Biochemist: A binder has to pay for stripping water from a site where greasy side chains lie among polar and charged groups. How can an 89-residue minibinder do that on this nucleotidyltransferase from Synechococcales?

The target sequence is: MPIPSFDQFGLLPDGVHSCTLEEVEAVLAWSNKRRRLTHQLRDFISAELSPTFLPLPPLVLGGSYVTAADNPADINLVLELQHLSDQEKMQGLVLCQRVPAIFRRYRIEMTPALQRSSNDMVTYYQHLNPRKAFAMNLFHGHKKGLLRIH

The starting binder is: MTEQELLELVKAKAEAQEESGTDDYGGMSEAEINEVLSQLVDYVGRAFTDPSVDKKVLIEALEAAKKIFRVDIARFEMADFMISVLRKQ

Structural biologist: All the structures and outcomes here are computed predictions, untested by experiment. Each design mutates the best binder so far, called the reference, and is compared with it.

Biochemist: Binder Val44, in helix 2, rests on target Met90. What's the binding outcome of Val44 to Trp?

Structural biologist: A predicted reduction. Trp reaches target Met90 and Leu93, but the binder shifts, perhaps to accommodate the bulky ring.

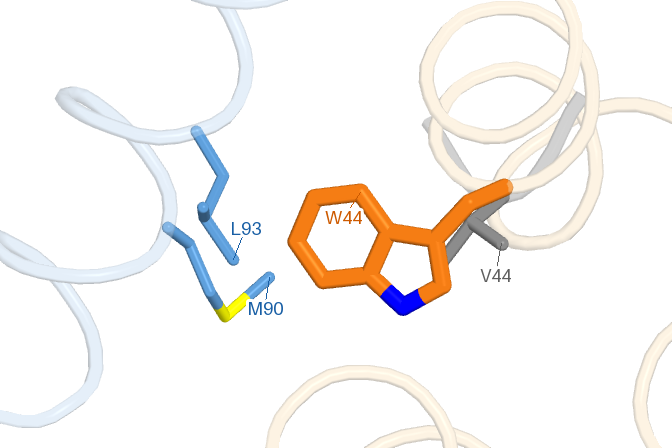
Val44 to Trp, with the old side chain in gray overlaid on the new pose, the new in orange, and target Met90 and Leu93 in blue. Throughout, dashed lines are the polar contacts of just the one model drawn; the text follows the consensus of the predictions, so the two can differ.

Biochemist: Asn34 in helix 2 grazes target Gln97, while Met78 in helix 4 contacts target Leu93, Pro112 and Leu114. What would you anticipate from Asn34 to His with Met78 to Ile?

Structural biologist: A predicted improvement, making this the reference. In a shifted pose, His34 lies against target Gln97 and Pro100 and hydrogen-bonds to the Gln97 backbone, while Ile78 keeps Leu93 and Leu114. The added bond may help, but either mutation could be responsible.

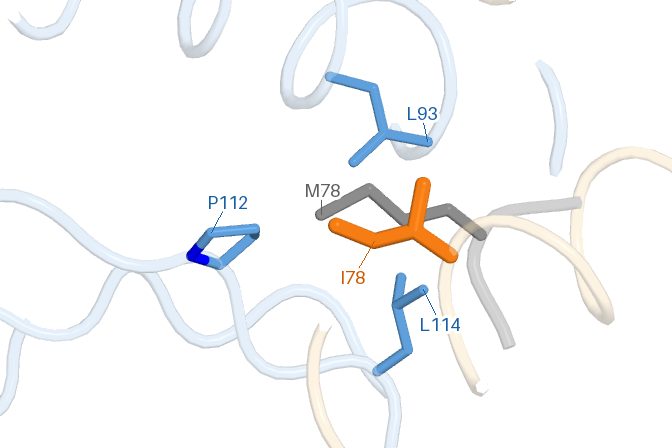
Met78 to Ile beside target Leu93, Pro112 and Leu114.

Biochemist: Gly45 in helix 2 brushes target Met90, loop residue Val53 has no steady partner, and Glu77 in helix 4 contacts target Gln115. Do Gly45 to Leu, Val53 to Ile and Glu77 to Gln leave less affinity?

Structural biologist: No, more is predicted, and all three carry forward. The pose shifts, and Gln77 contacts target Met121 and hydrogen-bonds to the backbone of Pro112, Leu114 and Gln115. Leu45 only skims the target, and Ile53 stays free. Unlike a carboxylate, an amide can donate hydrogen bonds, though its contribution isn't isolated.

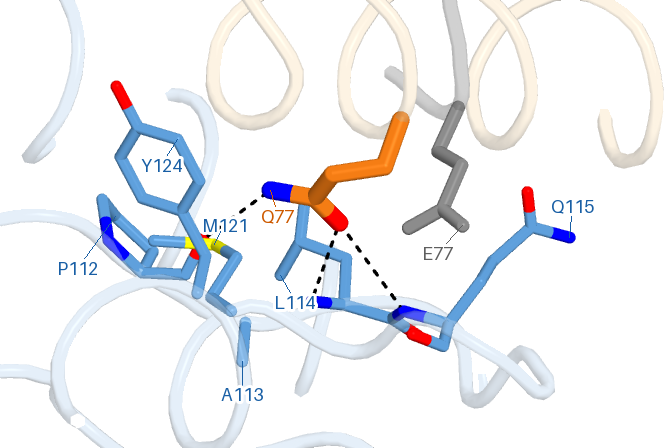
Glu77 to Gln with target Pro112, Leu114, Gln115 and Met121.

Biochemist: His34 bonds to target Gln97, while Asp42 in helix 2 and Asp80 in helix 4 graze target Gln97 and Gln115, respectively. Do His34 to Leu, Asp42 to Leu and Asp80 to Thr make a stronger binder?

Structural biologist: No, it's predicted to be far weaker. Leu34 keeps only target Pro100, the other two lack steady contacts, and binder Ser38 loses a backbone hydrogen bond with Gln97. Lost polar pairing may contribute.

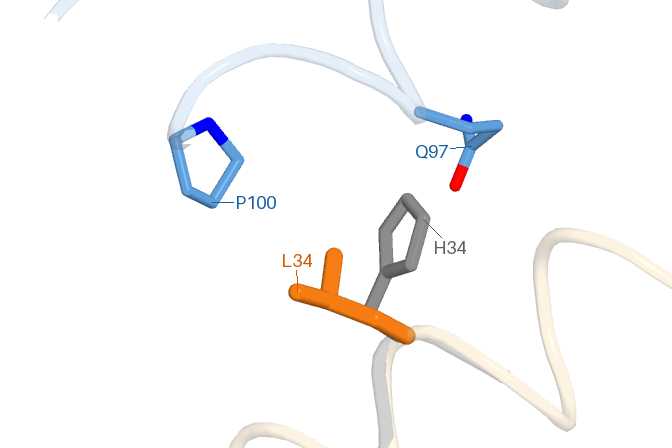
His34 to Leu, overlaid near target Gln97 and Pro100.

Biochemist: In helix 4, Asp80 skims target Gln115 and Val85 meets target Asp86. What comes of Asp80 to Glu with Val85 to Ala?

Structural biologist: No meaningful shift in predicted binding. Glu80 still skims Gln115 and Ala85 just reaches target Met90, suggesting that neither original side chain is essential.

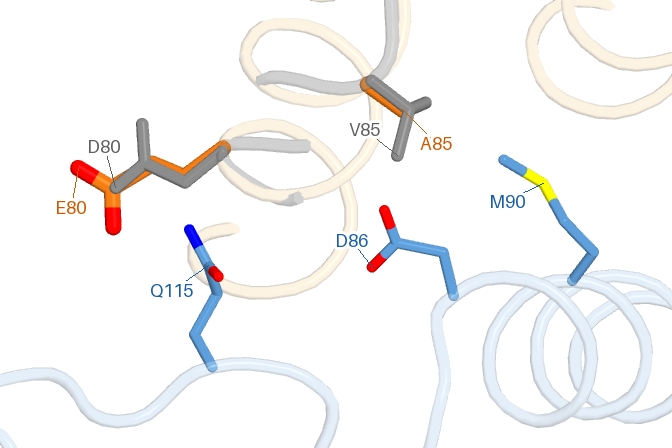
Val85 to Ala and Asp80 to Glu with target Asp86, Met90 and Gln115.

Biochemist: His34 sits on target Gln97 and Pro100, and Phe81 in helix 4 spans target Asp86, Lys89, Met90, Leu93, Leu114 and Gln115. What would you expect from His34 to Glu with Phe81 to Met?

Structural biologist: Essentially no predicted change. Glu34 has no lasting contact, and Met81 meets target Leu93, Pro112 and Leu114. The binder docks differently, which may offset the losses.

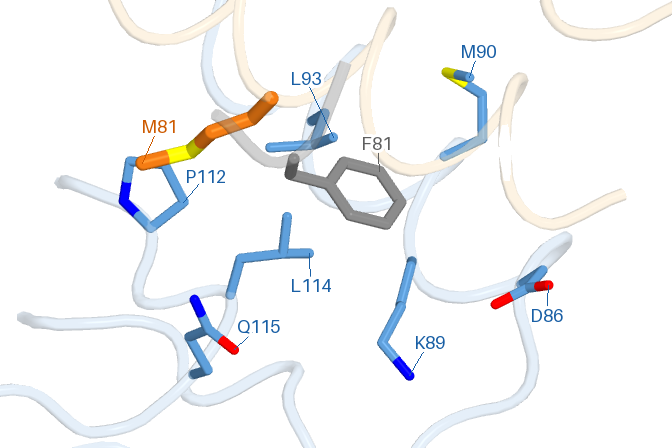
Phe81 to Met among target Met90, Leu93, Pro112 and Leu114.

Biochemist: Phe48 in helix 2 touches target Met90, Gln77 bonds to the target backbone, and Ile78 meets target Cys96 and Leu114. Do Phe48 to Leu, Gln77 to His and Ile78 to Phe leave less affinity?

Structural biologist: Yes, far less is predicted. No reliable pose emerges, so crowding by the two new rings is only a guess.

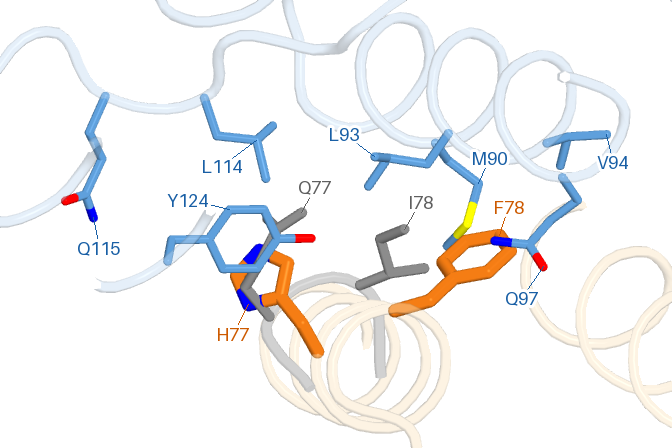
Ile78 to Phe and Gln77 to His near target Leu93, Leu114 and Gln115.

Biochemist: Asp80 lightly touches target Gln115. Is the Asp80 to Asn variant a stronger binder?

Structural biologist: No, it's predicted to bind about as well. Asn makes the same glancing contact, so the charge seems unimportant.

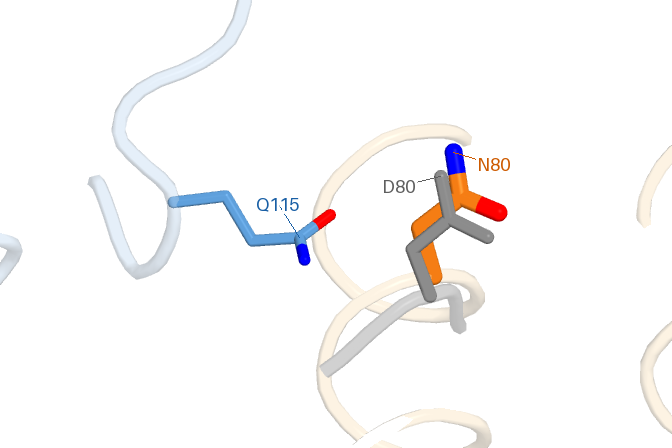
Asp80 to Asn beside target Gln115.

Biochemist: His34 engages target Gln97 and Pro100, and Met82 in helix 4 rests on target Leu93. What's the outcome of His34 to Phe with Met82 to Tyr?

Structural biologist: A large predicted reduction. Tyr82 keeps Leu93, but Phe34 merely brushes target Cys96, and binder Ser38 loses its bonds to Gln97. A ring unable to hydrogen-bond may unsettle this region, though Tyr82 could share the blame.

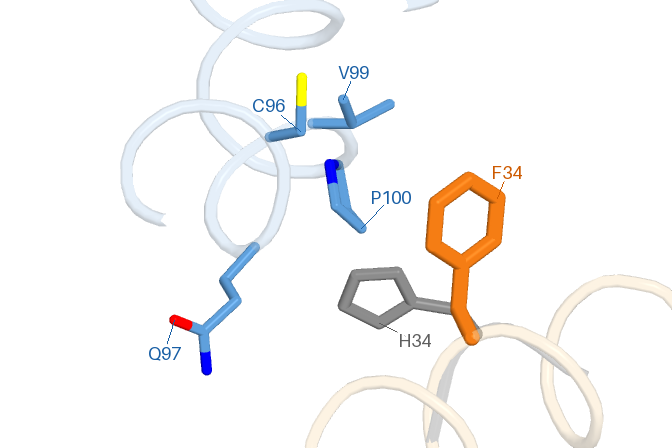
His34 to Phe near target Cys96, Gln97 and Pro100.

Biochemist: Ile73 in helix 4 lies against target Met121 and Tyr124. What would you anticipate from Ile73 to Met?

Structural biologist: Essentially no change in modelled binding. Met73 keeps Met121 and trades Tyr124 for target Asp120, apparently an even exchange.

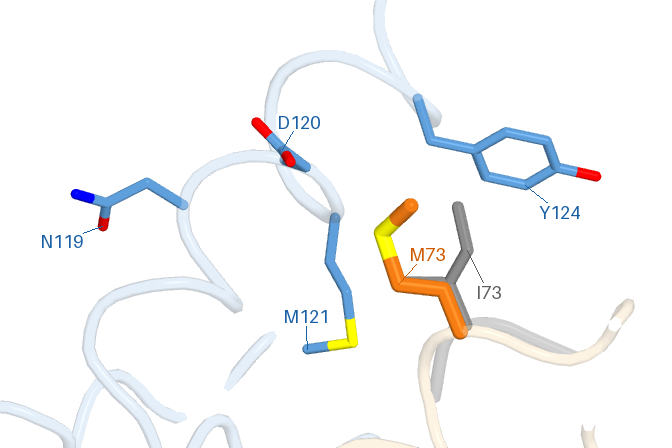
Ile73 to Met with target Asp120, Met121 and Tyr124.

Biochemist: Ile73 contacts that same pair, while Ile78 and Phe81 share target Leu114. Does combining Ile73 to Met, Ile78 to Ala and Phe81 to Asp leave less affinity?

Structural biologist: Yes, much less is predicted, and the placement is uncertain. Ala removes nonpolar surface, and Asp would put negative charge near target Asp86; either could hurt.

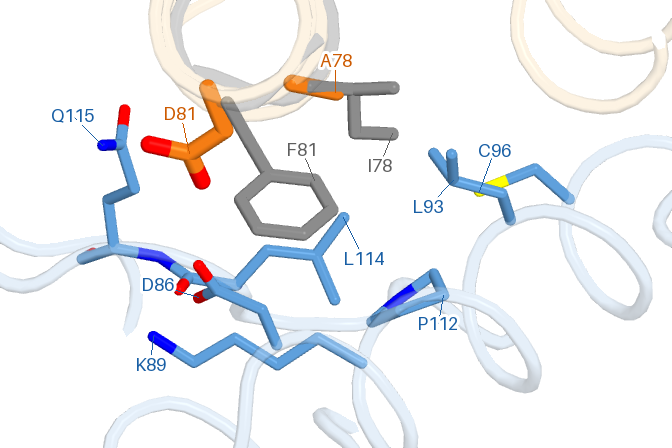
Phe81 to Asp and Ile78 to Ala, laid onto the earlier pose near target Asp86, Leu93 and Leu114.

Biochemist: Phe81 covers the patch around target Leu93, and nearby Ser84 grazes target Gln115. Do Phe81 to Arg and Ser84 to Gln strengthen binding?

Structural biologist: No, it's predicted to be far weaker, with no dependable pose. Burying arginine's charge against nonpolar side chains is a plausible cost, though Gln84 may contribute.

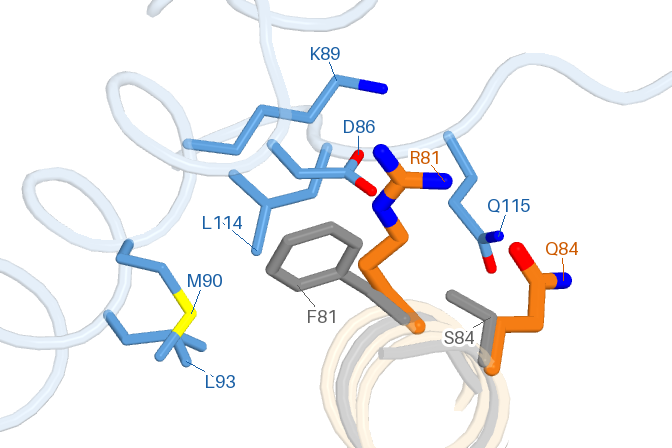
Phe81 to Arg and Ser84 to Gln, laid onto the earlier pose near target Lys89, Leu93 and Gln115.

Biochemist: Ser38 in helix 2 hydrogen-bonds to target Gln97, Ala74 in helix 4 touches target Met121, and Ser84 skims Gln115. What comes of Ser38 to Tyr, Ala74 to Thr and Ser84 to Gln?

Structural biologist: A large predicted reduction. Tyr38 lies on target Cys96 and Gln97, keeping only the backbone hydrogen bond. Thr74 moves to target Thr111 and Pro112, and Gln84 has no steady partner. Added bulk may disturb the fit, since binder Val41, Phe48 and Ile73 lose contacts.

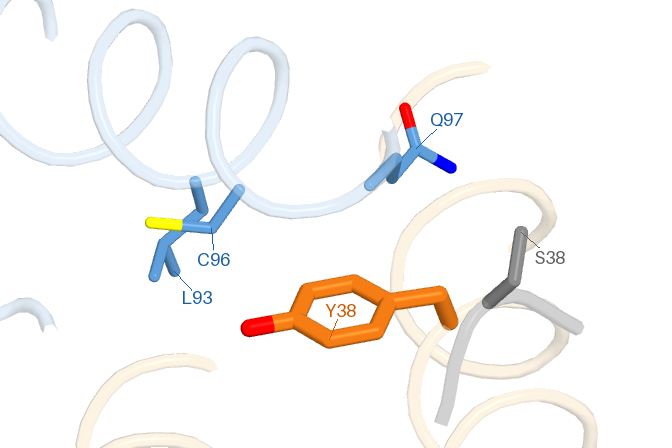
Ser38 to Tyr beside target Leu93, Cys96 and Gln97.

Biochemist: His34 bonds to the backbone of target Gln97. What would you expect from His34 to Gln alone?

Structural biologist: A predicted decline. Gln34 keeps target Pro100 but bonds to the Cys96 backbone instead, and binder Ser38 loses a bond to Gln97. In this pose, histidine's geometry seems to matter beyond its polarity.

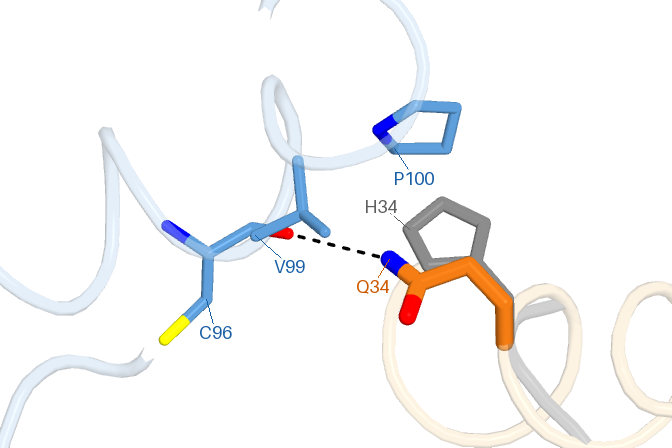
His34 to Gln, overlaid near target Cys96, Val99 and Pro100.

Biochemist: Phe81's partners include target Met90, Leu93 and Leu114. Does Phe81 to Ile retain less affinity than the reference?

Structural biologist: Yes, far less in the prediction, with no trustworthy pose. Hydrophobicity alone seems insufficient: short, branched Ile may lack the reach of Phe or Met.

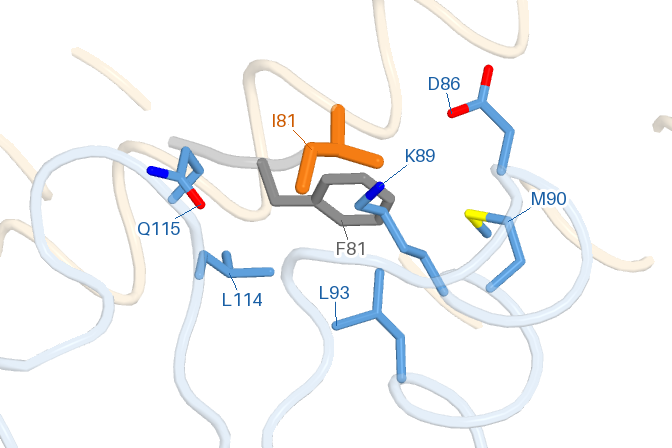
Phe81 to Ile among target Met90, Leu93 and Leu114.

Biochemist: Val41 in helix 2 sits against target Leu93 and Gln97. Is the Val41 to Tyr variant stronger?

Structural biologist: No, predicted binding is much weaker, and the docking is unresolved. There is probably too little room for the ring.

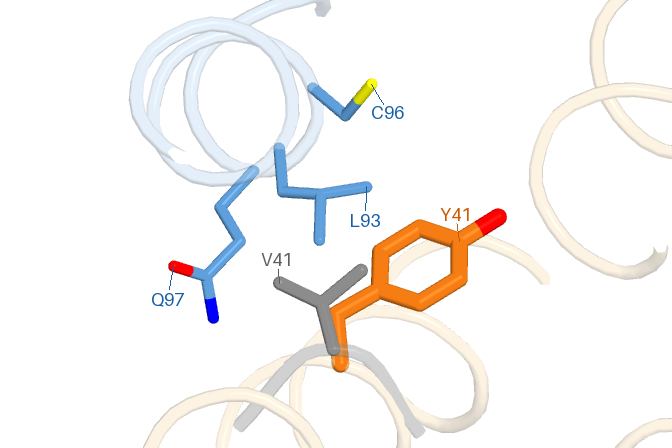
Val41 to Tyr, laid onto the earlier pose beside target Leu93, Cys96 and Gln97.

Biochemist: Ser38 bonds to target Gln97, Ile73 meets target Met121 and Tyr124, and Phe81 covers the Leu93 patch. What's the outcome of Ser38 to Trp, Ile73 to His and Phe81 to Val?

Structural biologist: A steep predicted reduction, without a credible pose. Val may fall short at position 81 as Ile seems to, but the three effects can't be separated.

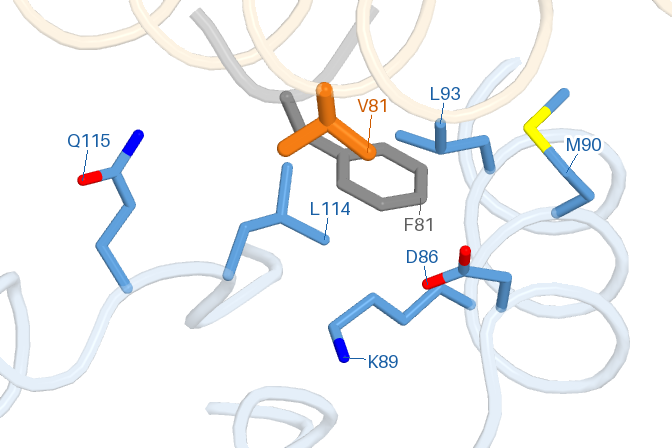
Phe81 to Val among target Met90, Leu93 and Leu114.

Biochemist: Ile73 and Gln77 both touch target Met121, and Gln77 also bonds to the target backbone. What would you anticipate from Ile73 to Pro with Gln77 to Asp?

Structural biologist: Essentially no predicted change. Pro73 just grazes Met121, while Asp77 contacts target Gln115 and hydrogen-bonds to Ser117, which may compensate for the lost backbone bonds.

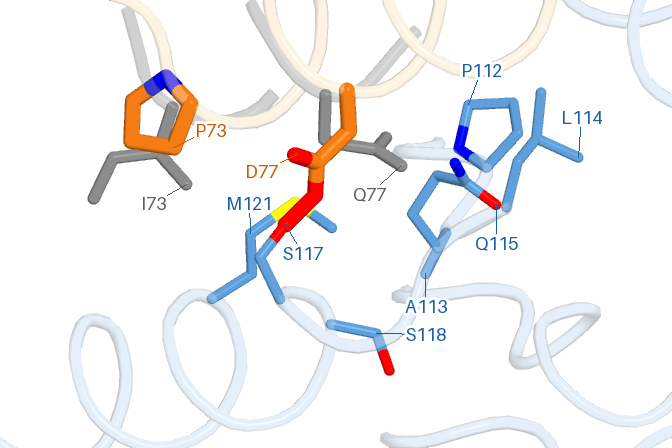
Gln77 to Asp and Ile73 to Pro with target Gln115, Ser117 and Met121.

Biochemist: Binder Gln89, at the chain's tail, has no steady target contact. Does Gln89 to Met leave less affinity?

Structural biologist: No, it's predicted to hold more, and becomes the reference. Met89 has no steady partner either. Elsewhere, binder Asp42 gains a hydrogen bond to target Gln97, and Val44 and Leu45 settle on target Met90 and Val94, while binder Phe48, Gln77 and Ile78 give up contacts. The contacts don't explain how the mutation helps.

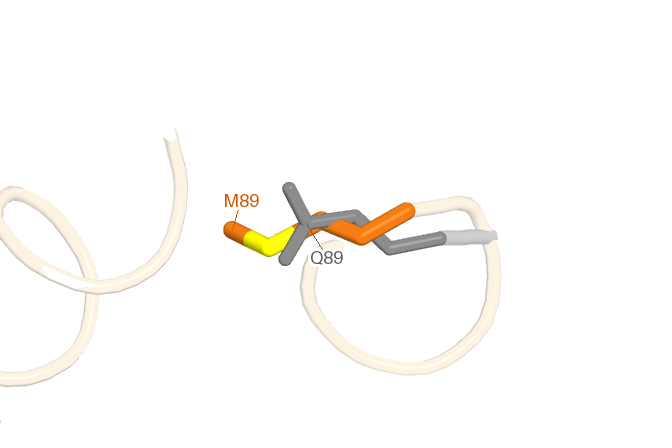
Gln89 to Met, with no target residue close enough to draw.

Biochemist: Which design is best overall?

Structural biologist: That one, predicted to be far better than the start. It carries Asn34 to His, Gly45 to Leu, Val53 to Ile, Glu77 to Gln, Met78 to Ile and Gln89 to Met.

Its sequence is: MTEQELLELVKAKAEAQEESGTDDYGGMSEAEIHEVLSQLVDYVLRAFTDPSIDKKVLIEALEAAKKIFRVDIARFQIADFMISVLRKM

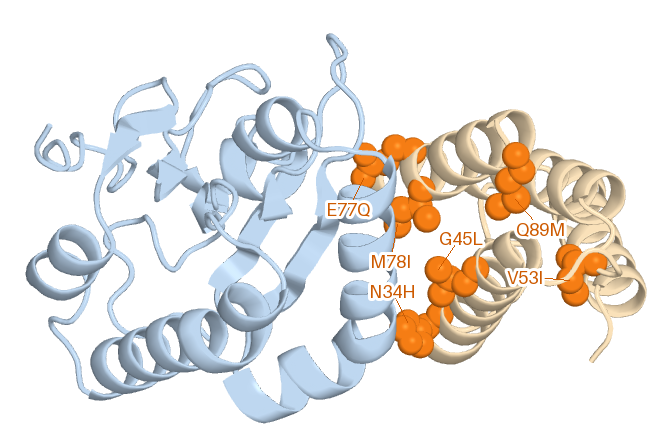
The final complex, with the target pale blue, the binder pale orange and the mutated side chains as orange spheres.

Biochemist: So what does this target want from a binder?

Structural biologist: The predictions favor a fitted nonpolar center with polar edges, supplied by helices 2 and 4. Binder Phe81 spreads over target Met90, Leu93 and Leu114, supported by binder Val41, Val44, Leu45, Ile78 and Met82. At one edge, binder His34, Ser38 and Asp42 hydrogen-bond with target Gln97. Elsewhere, binder Gln77 bonds to the backbone of target Pro112 and Leu114, and binder Lys88 forms a salt bridge with target Asp86.

The predictions disfavor large aromatics at binder positions 41 and 44 and a short, branched side chain at 81. Charge at 81, bulk at 38 and nonpolar residues at 34 also look unfavorable, though only in combination with other mutations. Positions 73 and 80 appear to accept conservative changes.